# A minibinder for a Clupeocephala GST C-terminal domain-containing protein

The target was a GST C-terminal domain-containing protein from Clupeocephala, possibly a single domain of the full protein.

Target sequence: MALRELSSLEKFLGIKKLNKYSTQGERKVPVLQNNNAQSLVGLATISCHLVHEAKRRELLGDSAEQRAVVQQWLEYRLTRLDHCSRDEINIILKELNQYLVDKVYLAGNSITLADMLMYYGIHHIIMELAVQQKEKYLNVTRWFDHIQHYPGVRHHLPPVLKLPFKKR

The site comprised the target's helix and loop residues between L100 and S110, a mostly helical stretch from N139 to P151, and the basic tail from F165 to R168.

Starting minibinder, 67 residues: MSEEDLSEEERRARRLVAQYFGSEKRKRVMKMPLEDFIFLARHYAEYYDGEKGEEALRLLEEARRRR

Predicted starting complex, target first:
Amino acid sequence: MALRELSSLEKFLGIKKLNKYSTQGERKVPVLQNNNAQSLVGLATISCHLVHEAKRRELLGDSAEQRAVVQQWLEYRLTRLDHCSRDEINIILKELNQYLVDKVYLAGNSITLADMLMYYGIHHIIMELAVQQKEKYLNVTRWFDHIQHYPGVRHHLPPVLKLPFKKR
Amino acid sequence: MSEEDLSEEERRARRLVAQYFGSEKRKRVMKMPLEDFIFLARHYAEYYDGEKGEEALRLLEEARRRR
Repeated sequence: MALRELSSLEKFLGIKKLNKYSTQGERKVPVLQNNNAQSLVGLATISCHLVHEAKRRELLGDSAEQRAVVQQWLEYRLTRLDHCSRDEINIILKELNQYLVDKVYLAGNSITLADMLMYYGIHHIIMELAVQQKEKYLNVTRWFDHIQHYPGVRHHLPPVLKLPFKKR
Repeated sequence: MSEEDLSEEERRARRLVAQYFGSEKRKRVMKMPLEDFIFLARHYAEYYDGEKGEEALRLLEEARRRR
């Protein structure tokens, strides 16, 4: 659920302010309520706001190129990953696996909001994969395992155990 | 950061960890900030290959002593 992801992001960022969230619509899109100004709507918009408010703008990318890549992955999370059918799961895993062949993180050389929101959004898919599928998508599995153990990220999610690469 | 700015010990450490991820990932591993690399190496030591991971951490310690 998006509200639990936002709570986990707040913990990662060290945010102590008590933010008020609600949801709207059938898809339960998160809303960050503001007493004196326009509410913020949407997981990506709210997440970027929290990162900016915490003065952690490096999580959005350090260069114009990296910022564009981060925004592309946030859009991918909201439009492709969150709406994928069962048939699209393998396409998404293949695309992500190919993208990660030469990368540790999704954007640049450090963790960003892209890694965190993609991790939260893909968690249920990776949890349910058979061992052979986890081995087939090794770049995704290695990235996922690294992110889930990154200090302060996992919070609300159970760890995915029995990943297939704890040997040679 | 450029690969040429790294000490030989740090370059060895990064190449050792990058060997696990494949040669295609080496550029990223060589360029990542030191603190991110230390976390990657510790994770690798704990979950993948403790011997190679610990060697990478040892090489980083040697590099820091020389600075």

All structures and outcomes were computed rather than measured, with effects on binding inferred from models of the complex. Each trial mutated the best design so far. Initially that was the starting design, which could not be placed reliably on the target.

## Binder helix 3 and the loops beside helix 2

In trial 1, making Y48D lowered predicted binding. A large aromatic side chain on binder helix 3 became a short, negatively charged one. Neither version had a dependable position on the target, so no particular contact could account for the decline.

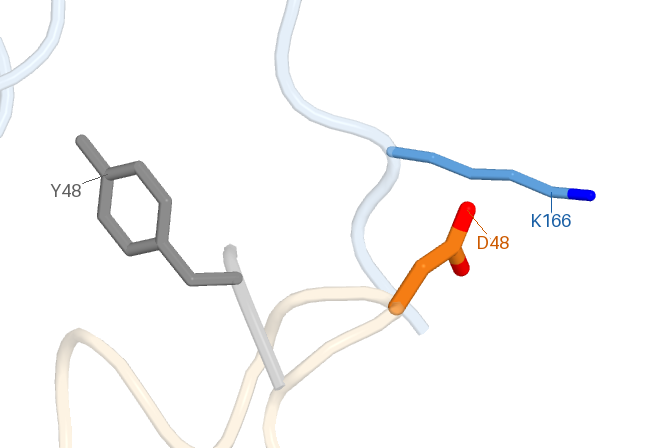
Y48D near target K166, with the old binder overlaid on the new pose, the old side chain gray, the new one orange and the target residue blue. Dashes in these pictures mark polar contacts in a single prediction; the description keeps to bonds found in a majority of the models.

Trial 2 evaluated M32R, and the result was a looser predicted binder than the start. The mutation put a positive charge in place of a flexible, hydrophobic side chain in the loop after binder helix 2. The docking stayed uncertain and offered no explanation.

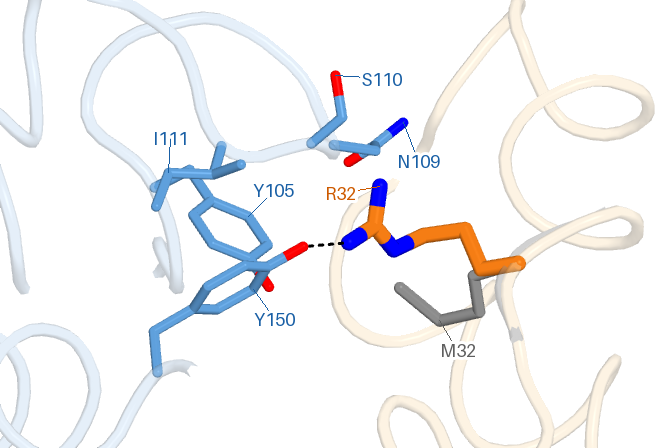
M32R with target Y105, N109, S110 and Y150, the old binder overlaid on the new pose.

E24G, in trial 3, was likely detrimental to binding. It removed an acidic side chain from the loop before binder helix 2. Glycine may have made that loop harder to order, although the complex was too poorly defined to tell.

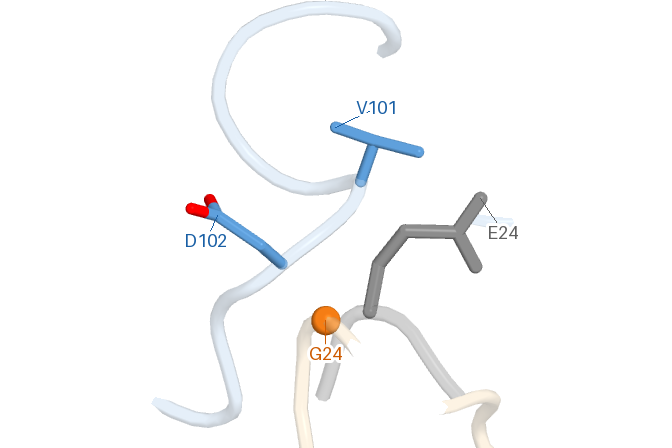
E24G with target V101 and D102.

For L40Q, in trial 4, the prediction was weakened binding. A hydrophobic leucine on binder helix 3 became a polar glutamine of similar size, and the binder remained unsettled on the target. An amide is costly to bury without a hydrogen-bond partner, which was one possible cause.

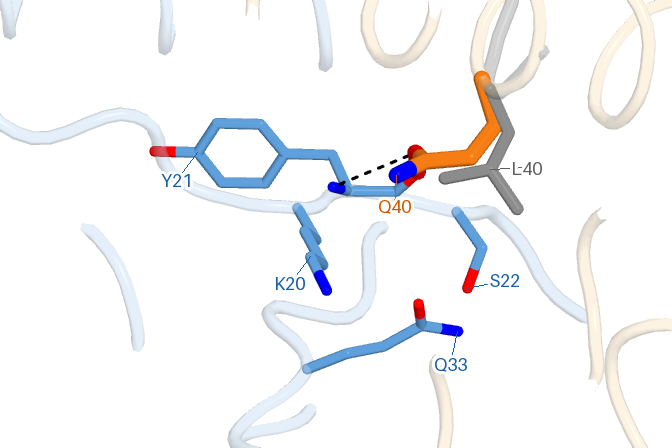
L40Q with target K20, Y21, S22 and Q33, the old binder overlaid on the new pose.

In trial 5, K31T + F39W + Y48I made the design bind worse in the prediction. Binder helix 2 lost a positive charge, while helix 3 gained a larger ring at position 39 and lost its ring at 48. Threonine and isoleucine branch close to the backbone, which can be unfavorable in a helix. With no trustworthy contacts and the mutations made together, none could be singled out.

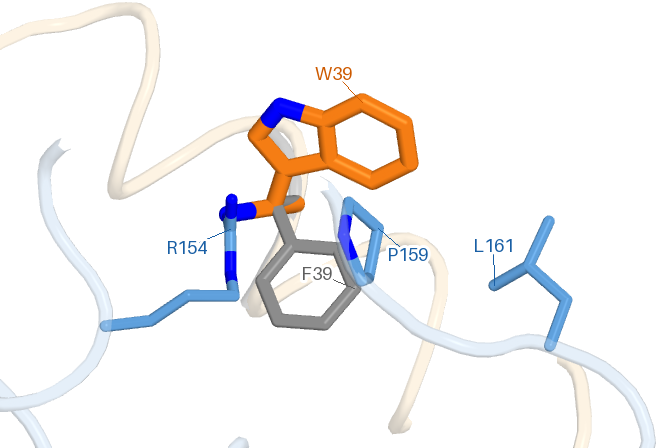
F39W with target R154, P159 and L161, the old binder overlaid on the new pose.

## The basic patch around binder helix 2

The R28E + K31I + L40Y variant of trial 6 was expected to bind more weakly than the start. It reversed one positive charge on binder helix 2, removed another, and placed a bulky ring on helix 3. No reliable complex emerged, and the effects of charge and size could not be separated.

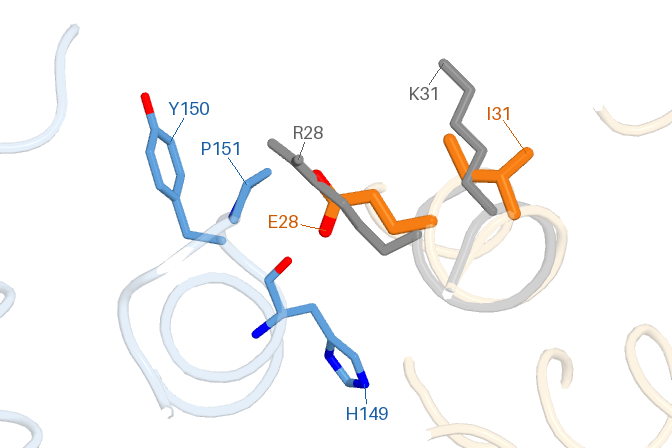
R28E + K31I with target H149, Y150 and P151, the old binder overlaid on the new pose.

With R28W alone, in trial 7, modelled binding went down. Tryptophan gave binder helix 2 a broad hydrophobic surface at the expense of arginine's charge and much of its capacity to donate hydrogen bonds. Its partners on the target could not be assigned.

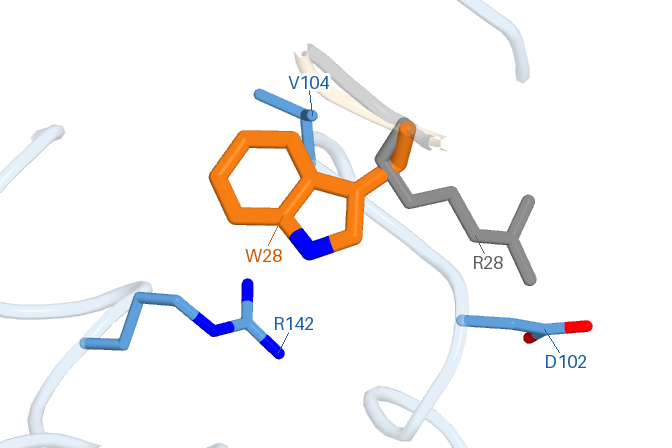
R28W with target D102, V104 and R142, the old binder overlaid on the new pose.

Trial 8 tested K25W, which gave a looser predicted binder than the start. A flexible, charged lysine in the loop before binder helix 2 became a rigid, bulky aromatic residue. The binder's placement was again too doubtful to show why this hurt.

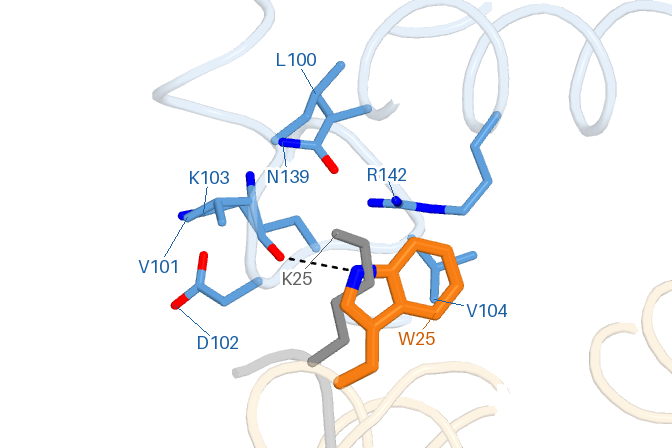
K25W with target L100 through V104, N139 and R142.

R28Y, in trial 9, was likely harmful to binding, and it left the docking unresolved. Tyrosine offered a smaller ring than tryptophan, along with a hydroxyl. Every variant lacking the binder's R28 had fared worse, suggesting that the position preferred a long, positively charged hydrogen-bond donor.

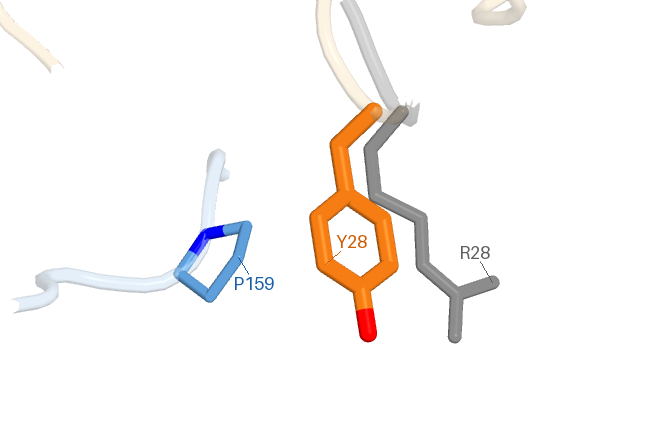
R28Y with target P159, the old binder overlaid on the new pose.

For K25W + D36V + F39Y, in trial 10, the computed verdict was weaker binding. The loop tryptophan was combined with the loss of an acid and the addition of a ring hydroxyl on binder helix 3. There were no dependable contacts to interpret. K25W had been unfavorable alone, and its companions did not rescue the design.

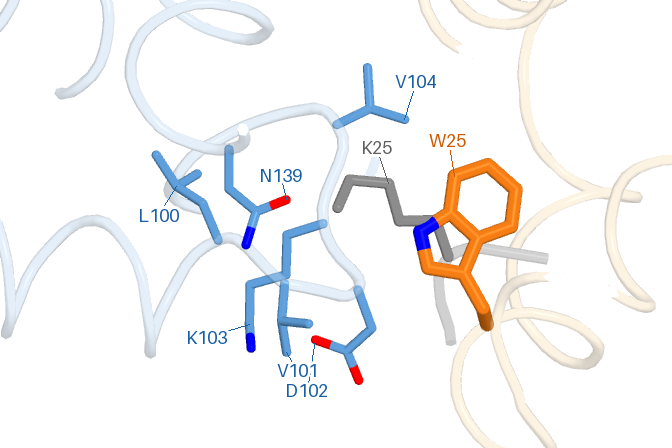
K25W with target L100 through V104 and N139.

## Binder helices 1 and 4

In trial 11, Y20K made the design a poorer predicted binder. An aromatic residue on binder helix 1 became a flexible, positively charged one. Losing the ring may have cost packing surface, but the uncertain docking could not confirm that. The start remained the best design so far.

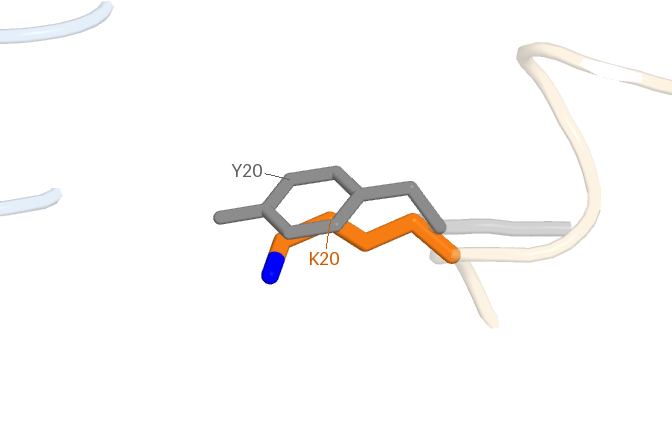
Y20K, with the old binder overlaid on the new pose and no target residue near enough to draw.

The G50P variant of trial 12 was expected to bind far more strongly than the start. Where the glycine version had no settled position, this binder adopted a well-defined one, with P50 on helix 4 resting against target K167. Proline restricts the backbone, and its ring can lie along the hydrocarbon part of a lysine. So small a contact seemed unlikely to explain the whole gain, and stiffening of the junction between helices 3 and 4 may have contributed. G50P was carried forward.

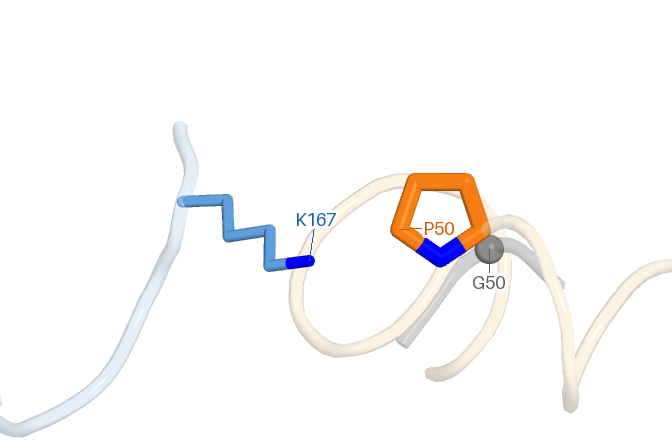
G50P with target K167.

## The surface around target H146 and the basic tail

Adding L40A in trial 13 raised predicted binding by a large margin. The leucine on binder helix 3 had pressed against target H146, whereas alanine only grazed it. Binder F21 now settled against H146, binder R28 formed a hydrogen bond to target N109, and binder D36 formed one to target Y105.

In exchange, binder K25 lost its hydrogen bond to the backbone of target L100, and binder M32 and H43 lost their packing against target Y105 and D145, respectively. The smaller side chain plausibly let the surfaces seat differently, bringing better-matched groups together. A need for little bulk at position 40 also fitted the poorer results of the glutamine and tyrosine variants. G50P + L40A became the best design so far.

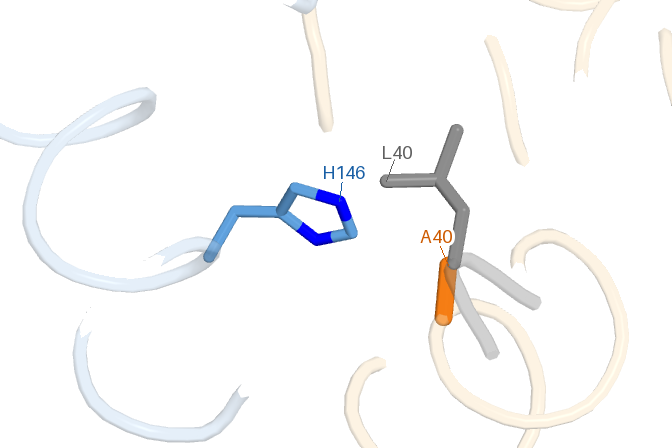
L40A with target H146.

Trial 14 examined F21L, which produced a far looser predicted binder than the best design so far. The phenylalanine on binder helix 1 had lain against target V104 and H146, a nonpolar side chain and a ring that both suit an aromatic partner. With leucine, the binder no longer docked reliably. In this background, the smaller side chain may have covered too little of that patch to hold the complex in place.

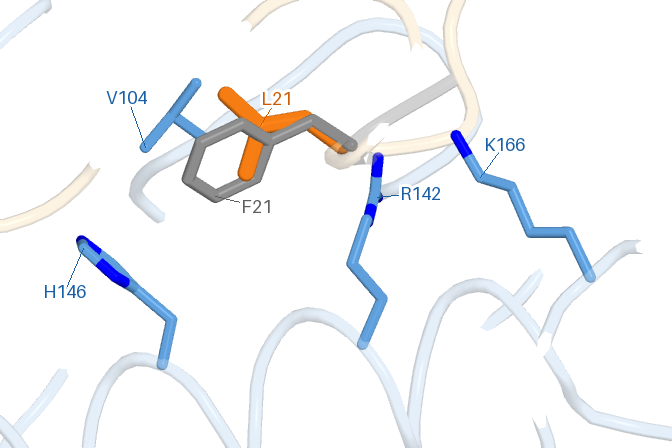
F21L with target V104, R142, H146 and K166.

Y20T, in trial 15, was likely detrimental to binding relative to G50P + L40A. The binder's tyrosine had leaned on target R142 while its backbone made a hydrogen bond to the same residue. Threonine kept the bond but lost the packing, and a regained hydrogen bond from binder K25 to the backbone of target L100 did not compensate. Together with Y20K, this suggested that the ring itself mattered, here perhaps as a flat surface for the arginine.

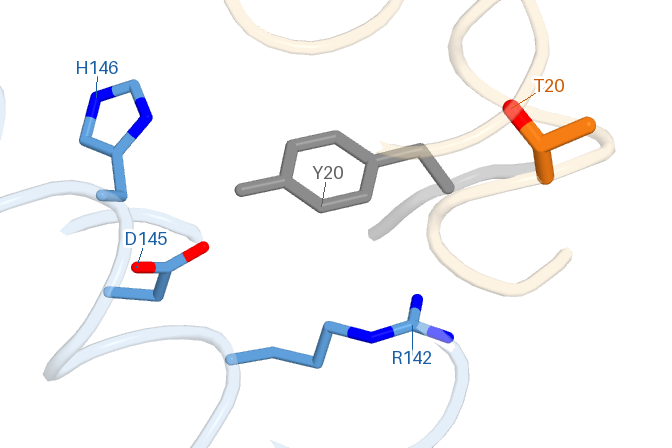
Y20T with target R142, D145 and H146.

For F21L + F37A + Y48D, in trial 16, the prediction was improved binding over G50P + L40A. Binder L21 kept the contacts that phenylalanine had made with target V104 and H146. Position 37 on binder helix 3 had no consistent contact with the target as either phenylalanine or alanine.

Binder Y48 had hydrogen-bonded to target D145 and lain against F165 and K166. D48 instead sat against target K167 and hydrogen-bonded to its backbone, placing an acid beside the basic tail. Binder Y20 shifted its packing from target R142 to F165. Binder K25 gave up hydrogen bonds to target N139 and the V101 backbone, gaining one to the K103 backbone along with packing against V104.

The three mutations were kept, but none could be credited individually. F21L alone had been strongly unfavorable in the same background, and Y48D had been unfavorable in the starting design. Their effects therefore appeared to depend on the surrounding sequence, and the contacts did not reveal what F37A contributed.

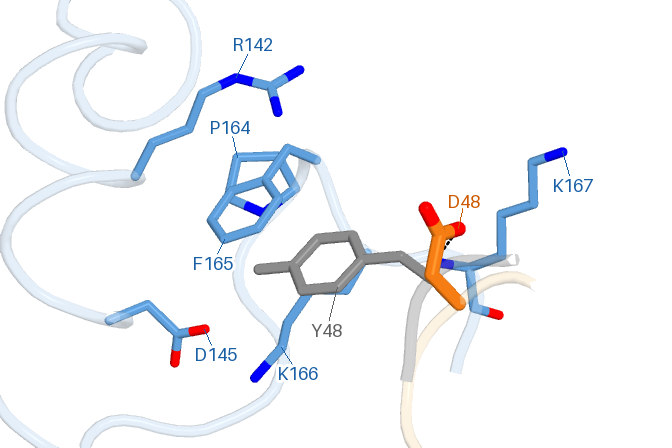
Y48D with target R142, D145 and P164 through K167.

## The interface as a whole

The best design overall was F21L + F37A + L40A + Y48D + G50P. It had a well-defined modelled interface and was predicted to bind far better than the start.

Final sequence: MSEEDLSEEERRARRLVAQYLGSEKRKRVMKMPLEDAIFAARHYAEYDDPEKGEEALRLLEEARRRR

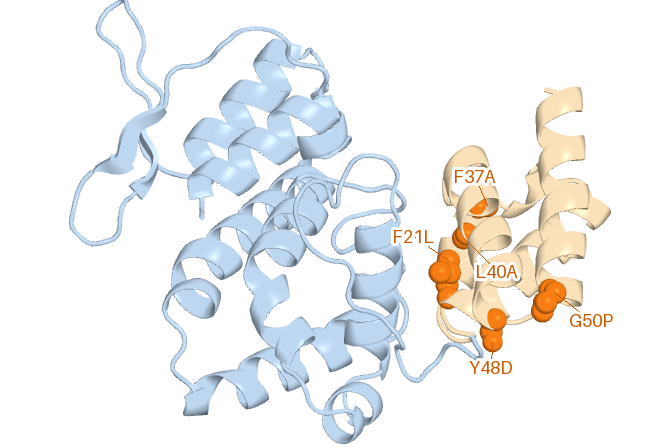
The whole final complex, with the target pale blue, the binder pale orange and the side chains that differ from the start as orange spheres.

Around target H146, the predictions favored hydrophobic packing with a small residue at binder position 40. Binder L21 covered target V104 and H146, while binder F39 met H146, Y150 and P151, and binder H43 met H149. Leucine served at position 21 only in the company of F37A + Y48D, and without them phenylalanine was much preferred.

Along the target stretch from V101 to S110, the models favored long, basic hydrogen-bond donors. Binder K25 reached the target's K103 backbone, and binder R28 reached N109 and the G108 backbone despite the nearby positive charge of target K103. Binder D36 supplied a carboxylate for target Y105 and Y150, and binder M32 again lay against Y105.

At the tail, the favored arrangement combined rings, an acid and a rigid backbone. Binder Y20 rested on target F165, and binder Y47 lay against H149 and K166 while pairing its backbone with that of target R168. Binder D48 engaged target K167, and binder P50 now touched R168.

The predictions argued against larger residues at binder position 40, aromatic residues at 25 or 28, loss of the ring at 20, glycine at 24 or 50, and arginine at 32. The warnings at 24, 25, 28 and 32 were the least secure, because they came only from variants without a reliable placement on the target.